# Mutating a nanobody against a DUF1841 family protein

The target was a DUF1841 family protein from Betaproteobacteria.

Target sequence: MKEYNPESAPEPESWLELDEQERLLLVERYHRLERIKLPNLTMHALFHTIVENQIASNLEPVVGAVERLMKEGLSRHDAVHAVGSVVAEHLFELLKNKPDDDAATTQARYNAAVERLNATSWRGGQR

Starting nanobody, numbered sequentially along the chain: DVQLVESGGGLVQPGGSLRLSCAASESPFSNNEWAWYRQGPGEQRELVAVILSERYSLYADSVKGRFTISRDNAKNMVYLLMSNLRPEDTAVYYCNRFFRGPWGQGTQVTVSS

Structure prediction before any mutation:
Amino acid sequence: MKEYNPESAPEPESWLELDEQERLLLVERYHRLERIKLPNLTMHALFHTIVENQIASNLEPVVGAVERLMKEGLSRHDAVHAVGSVVAEHLFELLKNKPDDDAATTQARYNAAVERLNATSWRGGQR
Amino acid sequence: DVQLVESGGGLVQPGGSLRLSCAASESPFSNNEWAWYRQGPGEQRELVAVILSERYSLYADSVKGRFTISRDNAKNMVYLLMSNLRPEDTAVYYCNRFFRGPWGQGTQVTVSS
């Protein structure tokens, strides 16, 4: 894969066969070339890439959320960013707060947050 | 299916070091995001470290500066190097794909004099 455009979902096998640094550089390059102003481009690209990895790995709550958000009017790029904001928020809380005492609760909490995303609240504010 | 085997735990004195290993043996090592969690006696399982890429790792405040997460993609291995261990680091340690189950049995680390 020589180029990445967030509006076109990459083929899952082709995406997952890329070296991890190459995936990150593709996403980072896209945001840089499109002149998207970001406080921390590298961290933004990391979370964007995590979401694409989850989609390519068929993590159903994420795949479903992106499809739903697009039906609600978001571009695919904005839908990926919306899920990426949940990834970032959840990771930050996990690093500072203890989770519940089982893995199903931790994953269910992430899944529930992703399922609660909607286009209206995403457009109304940044998380 | 991903099969996860944690190893490298043991009994160590305060100030000591251990390296934990996680082998992912039955799936492509296609997901770059891996994490170590720990569960101390009577505690919830907490995130300890996450590696988001070869160059970007994040740590819980309680272990920052003492623990290092790394991975070897050619060997499908994830590591946690623990230095300057304290009694409060005593826990069962688990590796996992970030936001993915299932959990392995973990490896016990006990820090006591």

All structures and binding outcomes here came from a structure prediction model, and none was measured in the laboratory.

## Y59W and G101L

The first mutant combined Y59W in CDR2 with G101L in CDR3, and ranked far worse than the starting nanobody. Tyr59 had only grazed target Leu95, while the backbone of Gly101 had hydrogen-bonded to target Gln107. The model could not place the mutant reliably. Either larger side chain might have crowded the interface.

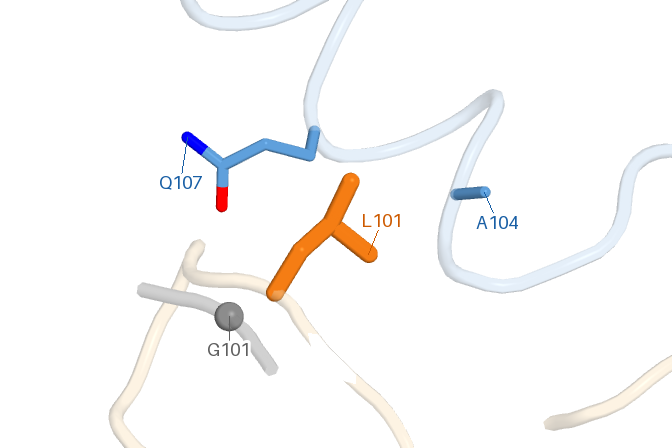
G101L near target Ala104 and Gln107, with the old side chain in gray, the new one in orange and target residues in blue. Only one of the repeated predictions is pictured each time, with dashes for its possible hydrogen bonds; some don't hold up in repeat predictions, and the text doesn't count them.

## Y56F

With Y56F in CDR2, predicted affinity decreased. Tyr56 had rested against target Leu24, Thr42 and Leu46; phenylalanine kept Thr42 and Leu46 but exchanged Leu24 for Met43. Since only a hydroxyl was removed, this site may prefer a ring with some polarity, although no hydrogen bond was seen to account for that.

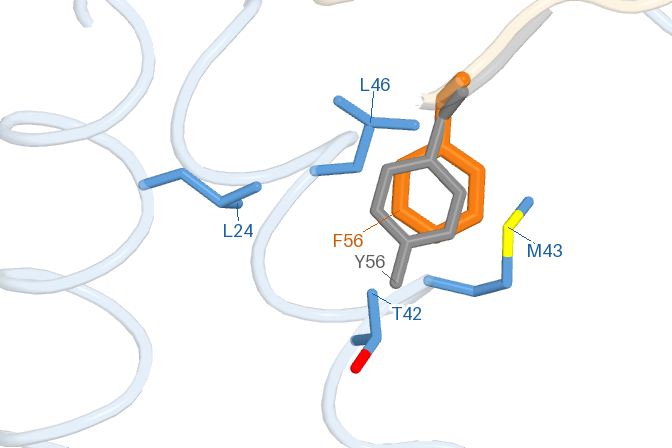
Y56F among target Leu24, Thr42, Met43 and Leu46.

## L58H

The CDR2 mutation L58H was strongly disfavored by the calculation. Leu58 had packed against target Leu91 and Leu95, and with histidine no dependable binding mode emerged. A flexible aliphatic side chain probably fitted these leucines better than a rigid, polar ring could.

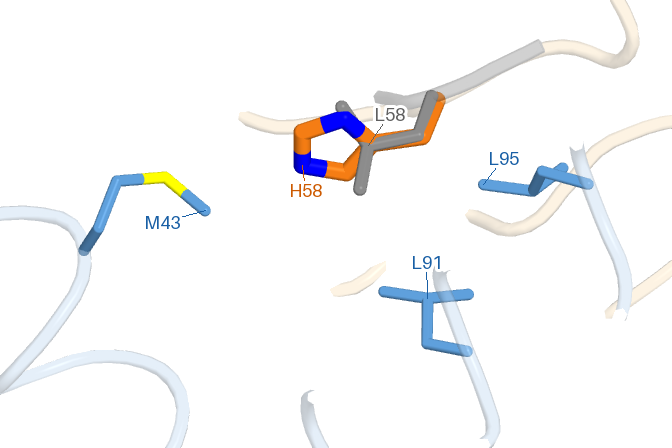
L58H with target Met43, Leu91 and Leu95.

## S53D and L58F

Pairing S53D with L58F, both in CDR2, made the nanobody much less likely to bind, by the model. Ser53 had lain at the edge of target Glu20 and Leu46, and Leu58 against target Leu91 and Leu95. The mutant's orientation was uncertain. Aspartate may have been repelled by Glu20, or a ring may again have fitted poorly at position 58.

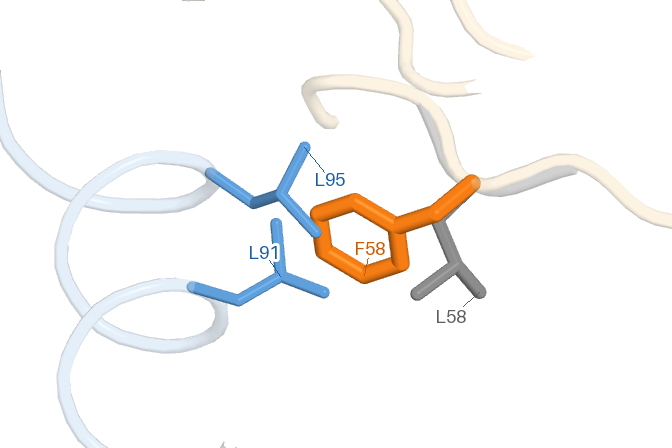
L58F overlaid on the earlier design's pose, beside target Leu91 and Leu95.

## F98L and G101D

Predicted affinity increased greatly with the CDR3 mutations F98L and G101D. Phe98 had packed against target Leu91, which the smaller leucine scarcely reached. Asp101 preserved the backbone hydrogen bond to target Gln107 and also packed against that residue, a reasonable pairing of polar side chains.

Elsewhere, nanobody Asn31 met target Leu16 and hydrogen-bonded to Arg23, framework Arg45 reached target Ala104, and nanobody Asn32 left target Glu20. These scattered changes suggested a resettling of the interface that could not be credited to either mutation alone. This mutant replaced the starting nanobody as the working design.

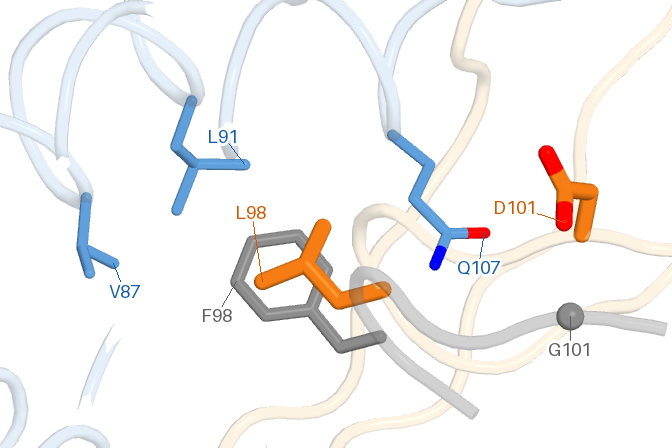
F98L and G101D with target Val87, Leu91 and Gln107.

## N31Y and R55L

N31Y in CDR1, together with R55L in CDR2, left the ranking about the same. Tyr31 retained the packing on target Leu16 and added Ser57, but gave up asparagine's hydrogen bond to Arg23. Leu55, like the arginine, only brushed target Gln21. A backbone hydrogen bond between nanobody Asp61 and target Leu95 also disappeared. Gains and losses may have canceled, and the mutations were not kept.

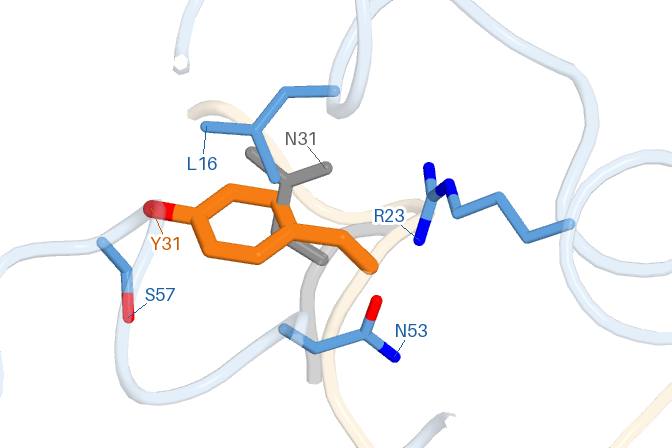
N31Y with target Leu16, Arg23, Asn53 and Ser57.

## E54R

The modelled interaction got stronger with E54R in CDR2. Glu54 had packed against target Glu20 and made a backbone hydrogen bond to it, but at the price of holding a negative charge near both Asp19 and Glu20. Arg54 instead formed a salt bridge with Asp19. Turning repulsion into attraction was the likely benefit.

Nanobody Phe99 also traded target Thr106 for Leu94, and the bond between nanobody Asp61 and target Leu95 was lost. E54R joined the working design.

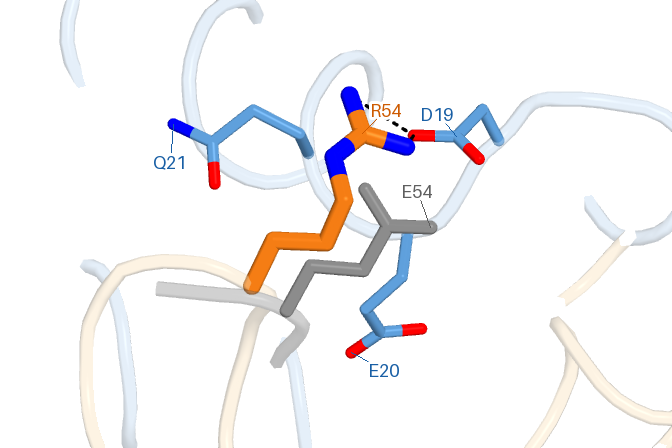
E54R beside target Asp19, Glu20 and Gln21.

## P28I

The CDR1 mutation P28I made no appreciable difference to predicted affinity. Neither proline nor isoleucine touched the target consistently, so the new hydrophobic side chain had no steady partner. Nanobody Arg54 and Arg71 gained contacts with target Glu20, and Phe99 with target Thr106, without evident benefit. Pro28 stayed.

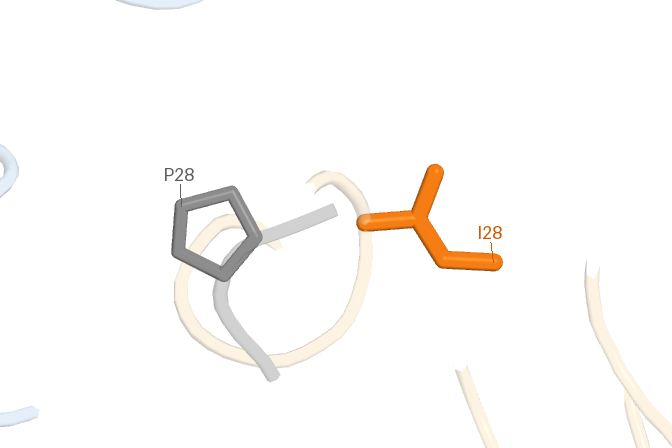
P28I with the old nanobody overlaid on the new pose and no target residue near enough to draw.

## L52H and Y59A

A mutant carrying L52H and Y59A in CDR2 ranked far worse than the working design. Leu52 had spanned target Leu46 and Leu91, whereas histidine reached only Leu46. Ala59 remained as marginal to target Leu95 as tyrosine had been. Nanobody Ala60 gained packing on Leu95, and framework Trp103 lost target Ala104. A polar ring among leucines was a plausible liability, but removing Tyr59 could also have unsettled the nanobody itself.

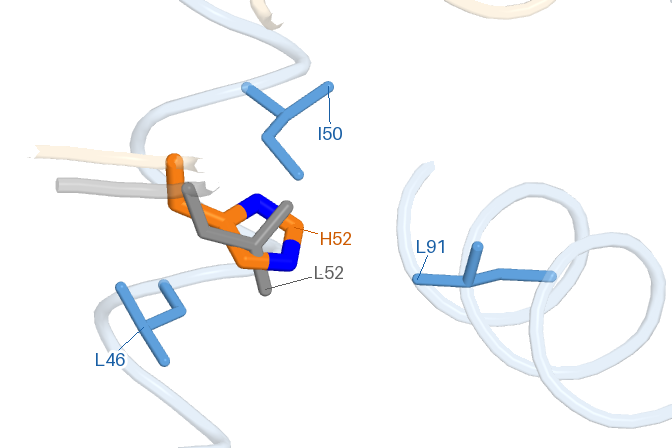
L52H with target Leu46, Ile50 and Leu91.

## R54S and F99V

R54S in CDR2 and F99V in CDR3 together brought a large decrease in predicted affinity. Arg54 had supplied the salt bridge to target Asp19, and Phe99 had lain against target Val87, His90, Leu91, Leu94 and Tyr110. No trustworthy complex was obtained. Serine lacked the charge and valine probably lacked the reach, but their separate costs remained unknown.

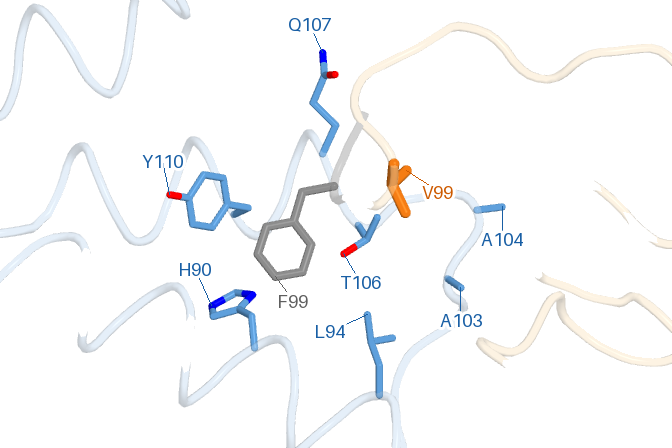
F99V overlaid on the earlier design's pose, with target residues including His90, Leu94 and Tyr110.

## V50R and Y56S

The calculation heavily disfavored the CDR2 pair V50R and Y56S. Val50 had contacted target Leu91, and Tyr56 had covered target Leu24, Thr42 and Leu46. The model found no convincing placement for the mutant. Arginine would have brought a bulky, charged group to a nonpolar surface, while serine removed a packing ring; either might have been enough.

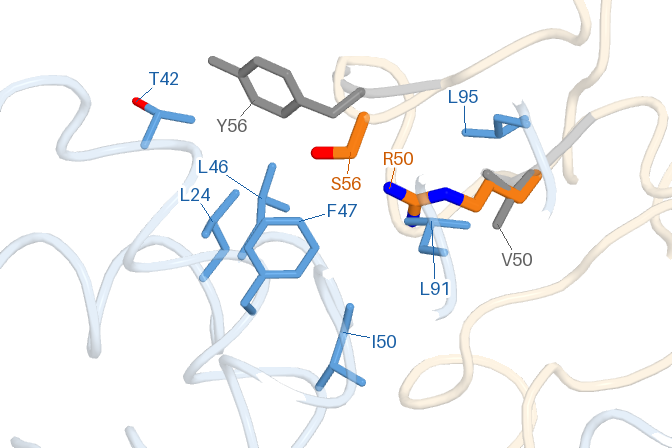
V50R and Y56S overlaid on the earlier design's pose, with target residues including Leu24, Thr42, Leu46 and Leu91.

## R54T and R100H

With R54T in CDR2 and R100H in CDR3, the modelled interaction got weaker. Thr54 hydrogen-bonded to target Glu20 through both backbone and side chain, but the salt bridge to Asp19 was gone. Arg100 had skimmed target Leu59 and Gln107, and histidine skimmed only Gln107. Nanobody Phe99 left target Leu94, gaining Thr106 and a backbone hydrogen bond to Gln107. The result was consistent with a preference for positive charge at position 54, though R100H may have contributed.

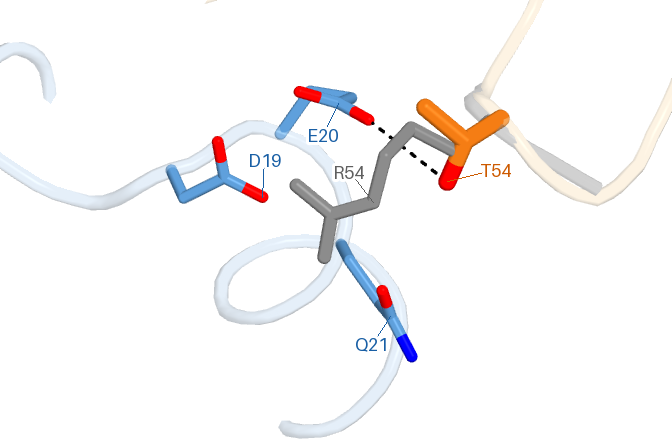
R54T beside target Asp19, Glu20 and Gln21.

## N32Y and R100Y

Introducing N32Y in CDR1 and R100Y in CDR3 was neither favored nor disfavored by the calculation. Asn32 had lacked a steady partner, and Tyr32 barely reached target Ser57. Tyr100 kept a glancing contact with target Gln107 but not Leu59. Nanobody Arg54 gained a backbone hydrogen bond to target Glu20, while Phe99 lost target Leu94. Both new rings seemed too peripheral to help, and neither was retained.

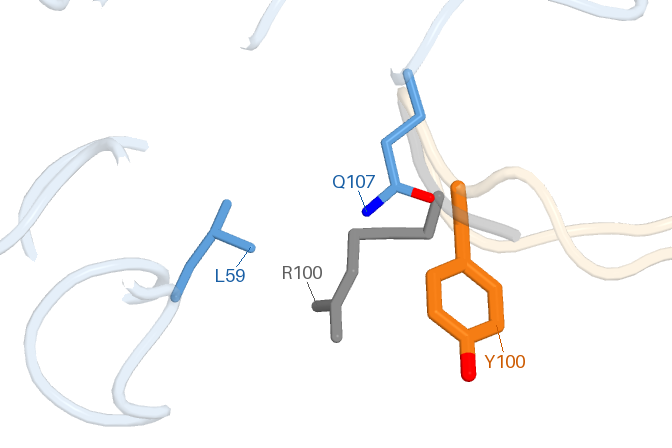
R100Y near target Leu59 and Gln107.

## E33W

The nanobody became far less likely to bind, by the model, with E33W in CDR1. Glu33 had packed against target Ile50 and hydrogen-bonded to Asn53. The tryptophan mutant could not be positioned with confidence, most plausibly because the indole was too large for the space beside this target helix.

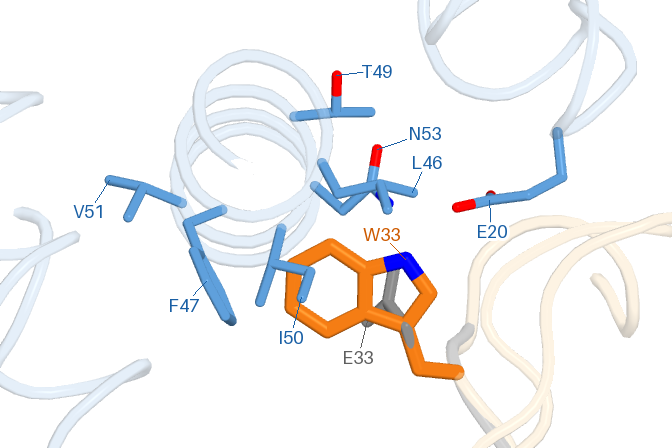
E33W overlaid on the earlier design's pose, with target residues including Leu46, Ile50 and Asn53.

## R55Q

Predicted affinity was essentially unchanged by R55Q in CDR2. Arginine and glutamine both made only slight contact with target Gln21. Unlike that of its neighbor Arg54, the charge of Arg55 apparently mattered little. The working design remained as it was.

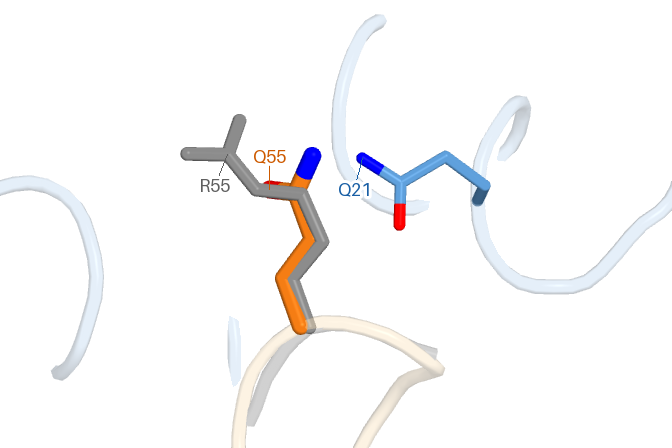
R55Q near target Gln21.

## N31A and S53T

The combination of N31A in CDR1 and S53T in CDR2 ranked better. Ala31 still packed against target Leu16, and although it lost the hydrogen bond to target Arg23, nanobody Ser30 gained one. Thr53 kept the hydrogen bond that serine had by then formed with target Gln21 and added packing on Glu20, as its extra methyl group might allow.

Nanobody Arg54 gained a backbone hydrogen bond to target Glu20 and packing on Gln21, while Leu52 lost target Leu91. A closer fit around Glu20 and Gln21 may have explained the improvement, though neither mutation was tried alone. Both entered the working design.

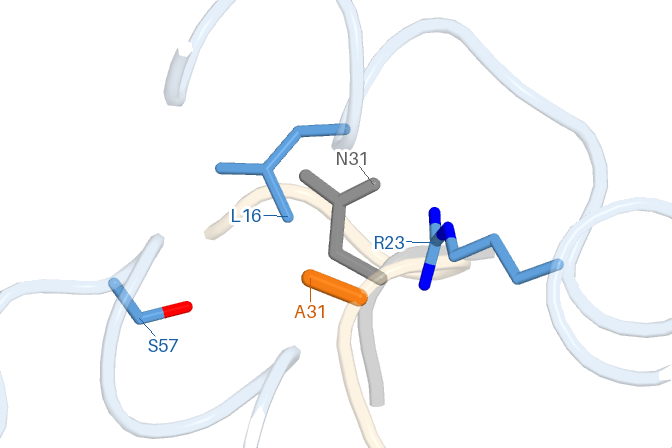
N31A with target Leu16, Arg23 and Ser57.

## E33Q and Y56H

The modelled interaction held about steady with E33Q in CDR1 and Y56H in CDR2. Gln33 kept target Ile50 but lost the hydrogen bond to target Asn53, which bonded instead to the backbone of nanobody Ala31. His56 retained target Thr42 and Leu46 and lost Leu24. Phenylalanine had also lost Leu24, so its poorer result may have reflected a lack of polarity more than that missing contact. Neither mutation was adopted.

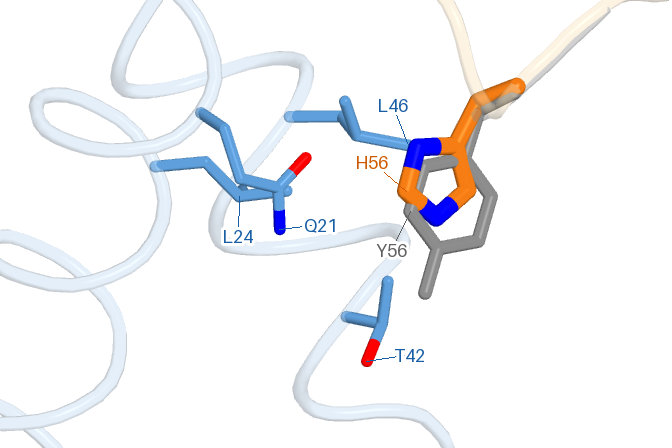
Y56H with target Gln21, Leu24, Thr42 and Leu46.

## S30Y and Y56H

S30Y in CDR1, combined with Y56H in CDR2, ranked level with the working design. Tyr30 kept serine's backbone hydrogen bond to target Arg23 but lost the side-chain one. It lay along target Glu17, Leu18 and Asp19 and hydrogen-bonded to the Glu17 backbone. His56 again held target Thr42 and Leu46 without Leu24, which nanobody Thr53 now touched. The broader contact brought no net predicted gain, and the mutant was set aside.

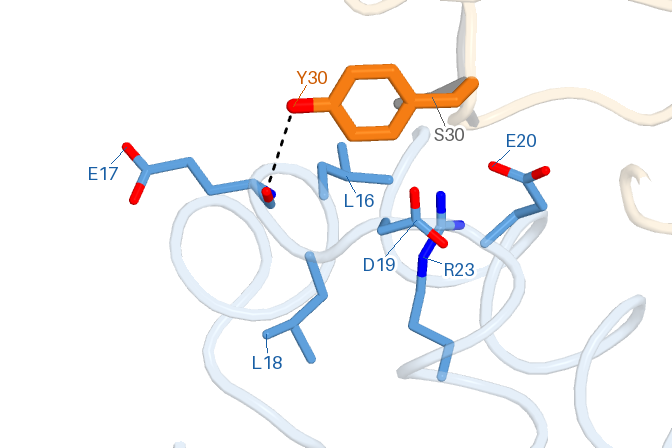
S30Y along target residues Leu16 to Glu20 and Arg23.

## The resulting nanobody

The best design carried N31A, S53T, E54R, F98L and G101D. It ranked far better than the starting nanobody, and its interface was predicted with confidence.

Final sequence: DVQLVESGGGLVQPGGSLRLSCAASESPFSANEWAWYRQGPGEQRELVAVILTRRYSLYADSVKGRFTISRDNAKNMVYLLMSNLRPEDTAVYYCNRLFRDPWGQGTQVTVSS

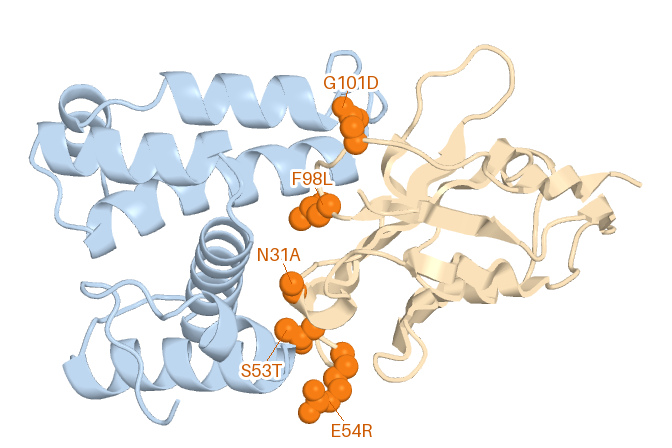
The whole final complex, with the target in pale blue, the nanobody in pale orange and side chains that differ from the start as orange spheres.

## What the predictions favor

The predictions favored nonpolar coverage of the target's helices. Nanobody Leu47, Val50 and Leu58 covered target Leu91, Phe92, Leu94 and Leu95, with Leu52 against target Leu46 and the ring of Phe99 against the patch from Val87 to Tyr110. Position 56 seemed to need a ring with a polar group, tyrosine or histidine. Position 33 suited a moderately sized polar side chain, glutamate or glutamine.

At the target's acidic Asp19 and Glu20, positive charge was favored. Nanobody Arg54 formed salt bridges with both in the final model, supported by Arg71 and by Thr53, which hydrogen-bonded to target Gln21. Asp101 against target Gln107 accompanied the largest predicted gain, though only alongside Leu98. Framework residues 44 to 46 also engaged the target loop from Asn97 to Ala104, but were never varied.

The clearest things to avoid were glutamate at nanobody position 54, histidine at 58, tryptophan at 33 and phenylalanine at 56. Paired mutations also cautioned against placing polar or charged groups at 50 and 52, or shrinking the rings at 56 and 99. The changes tried at peripheral positions 28, 32, 55 and 100 offered no predicted advantage.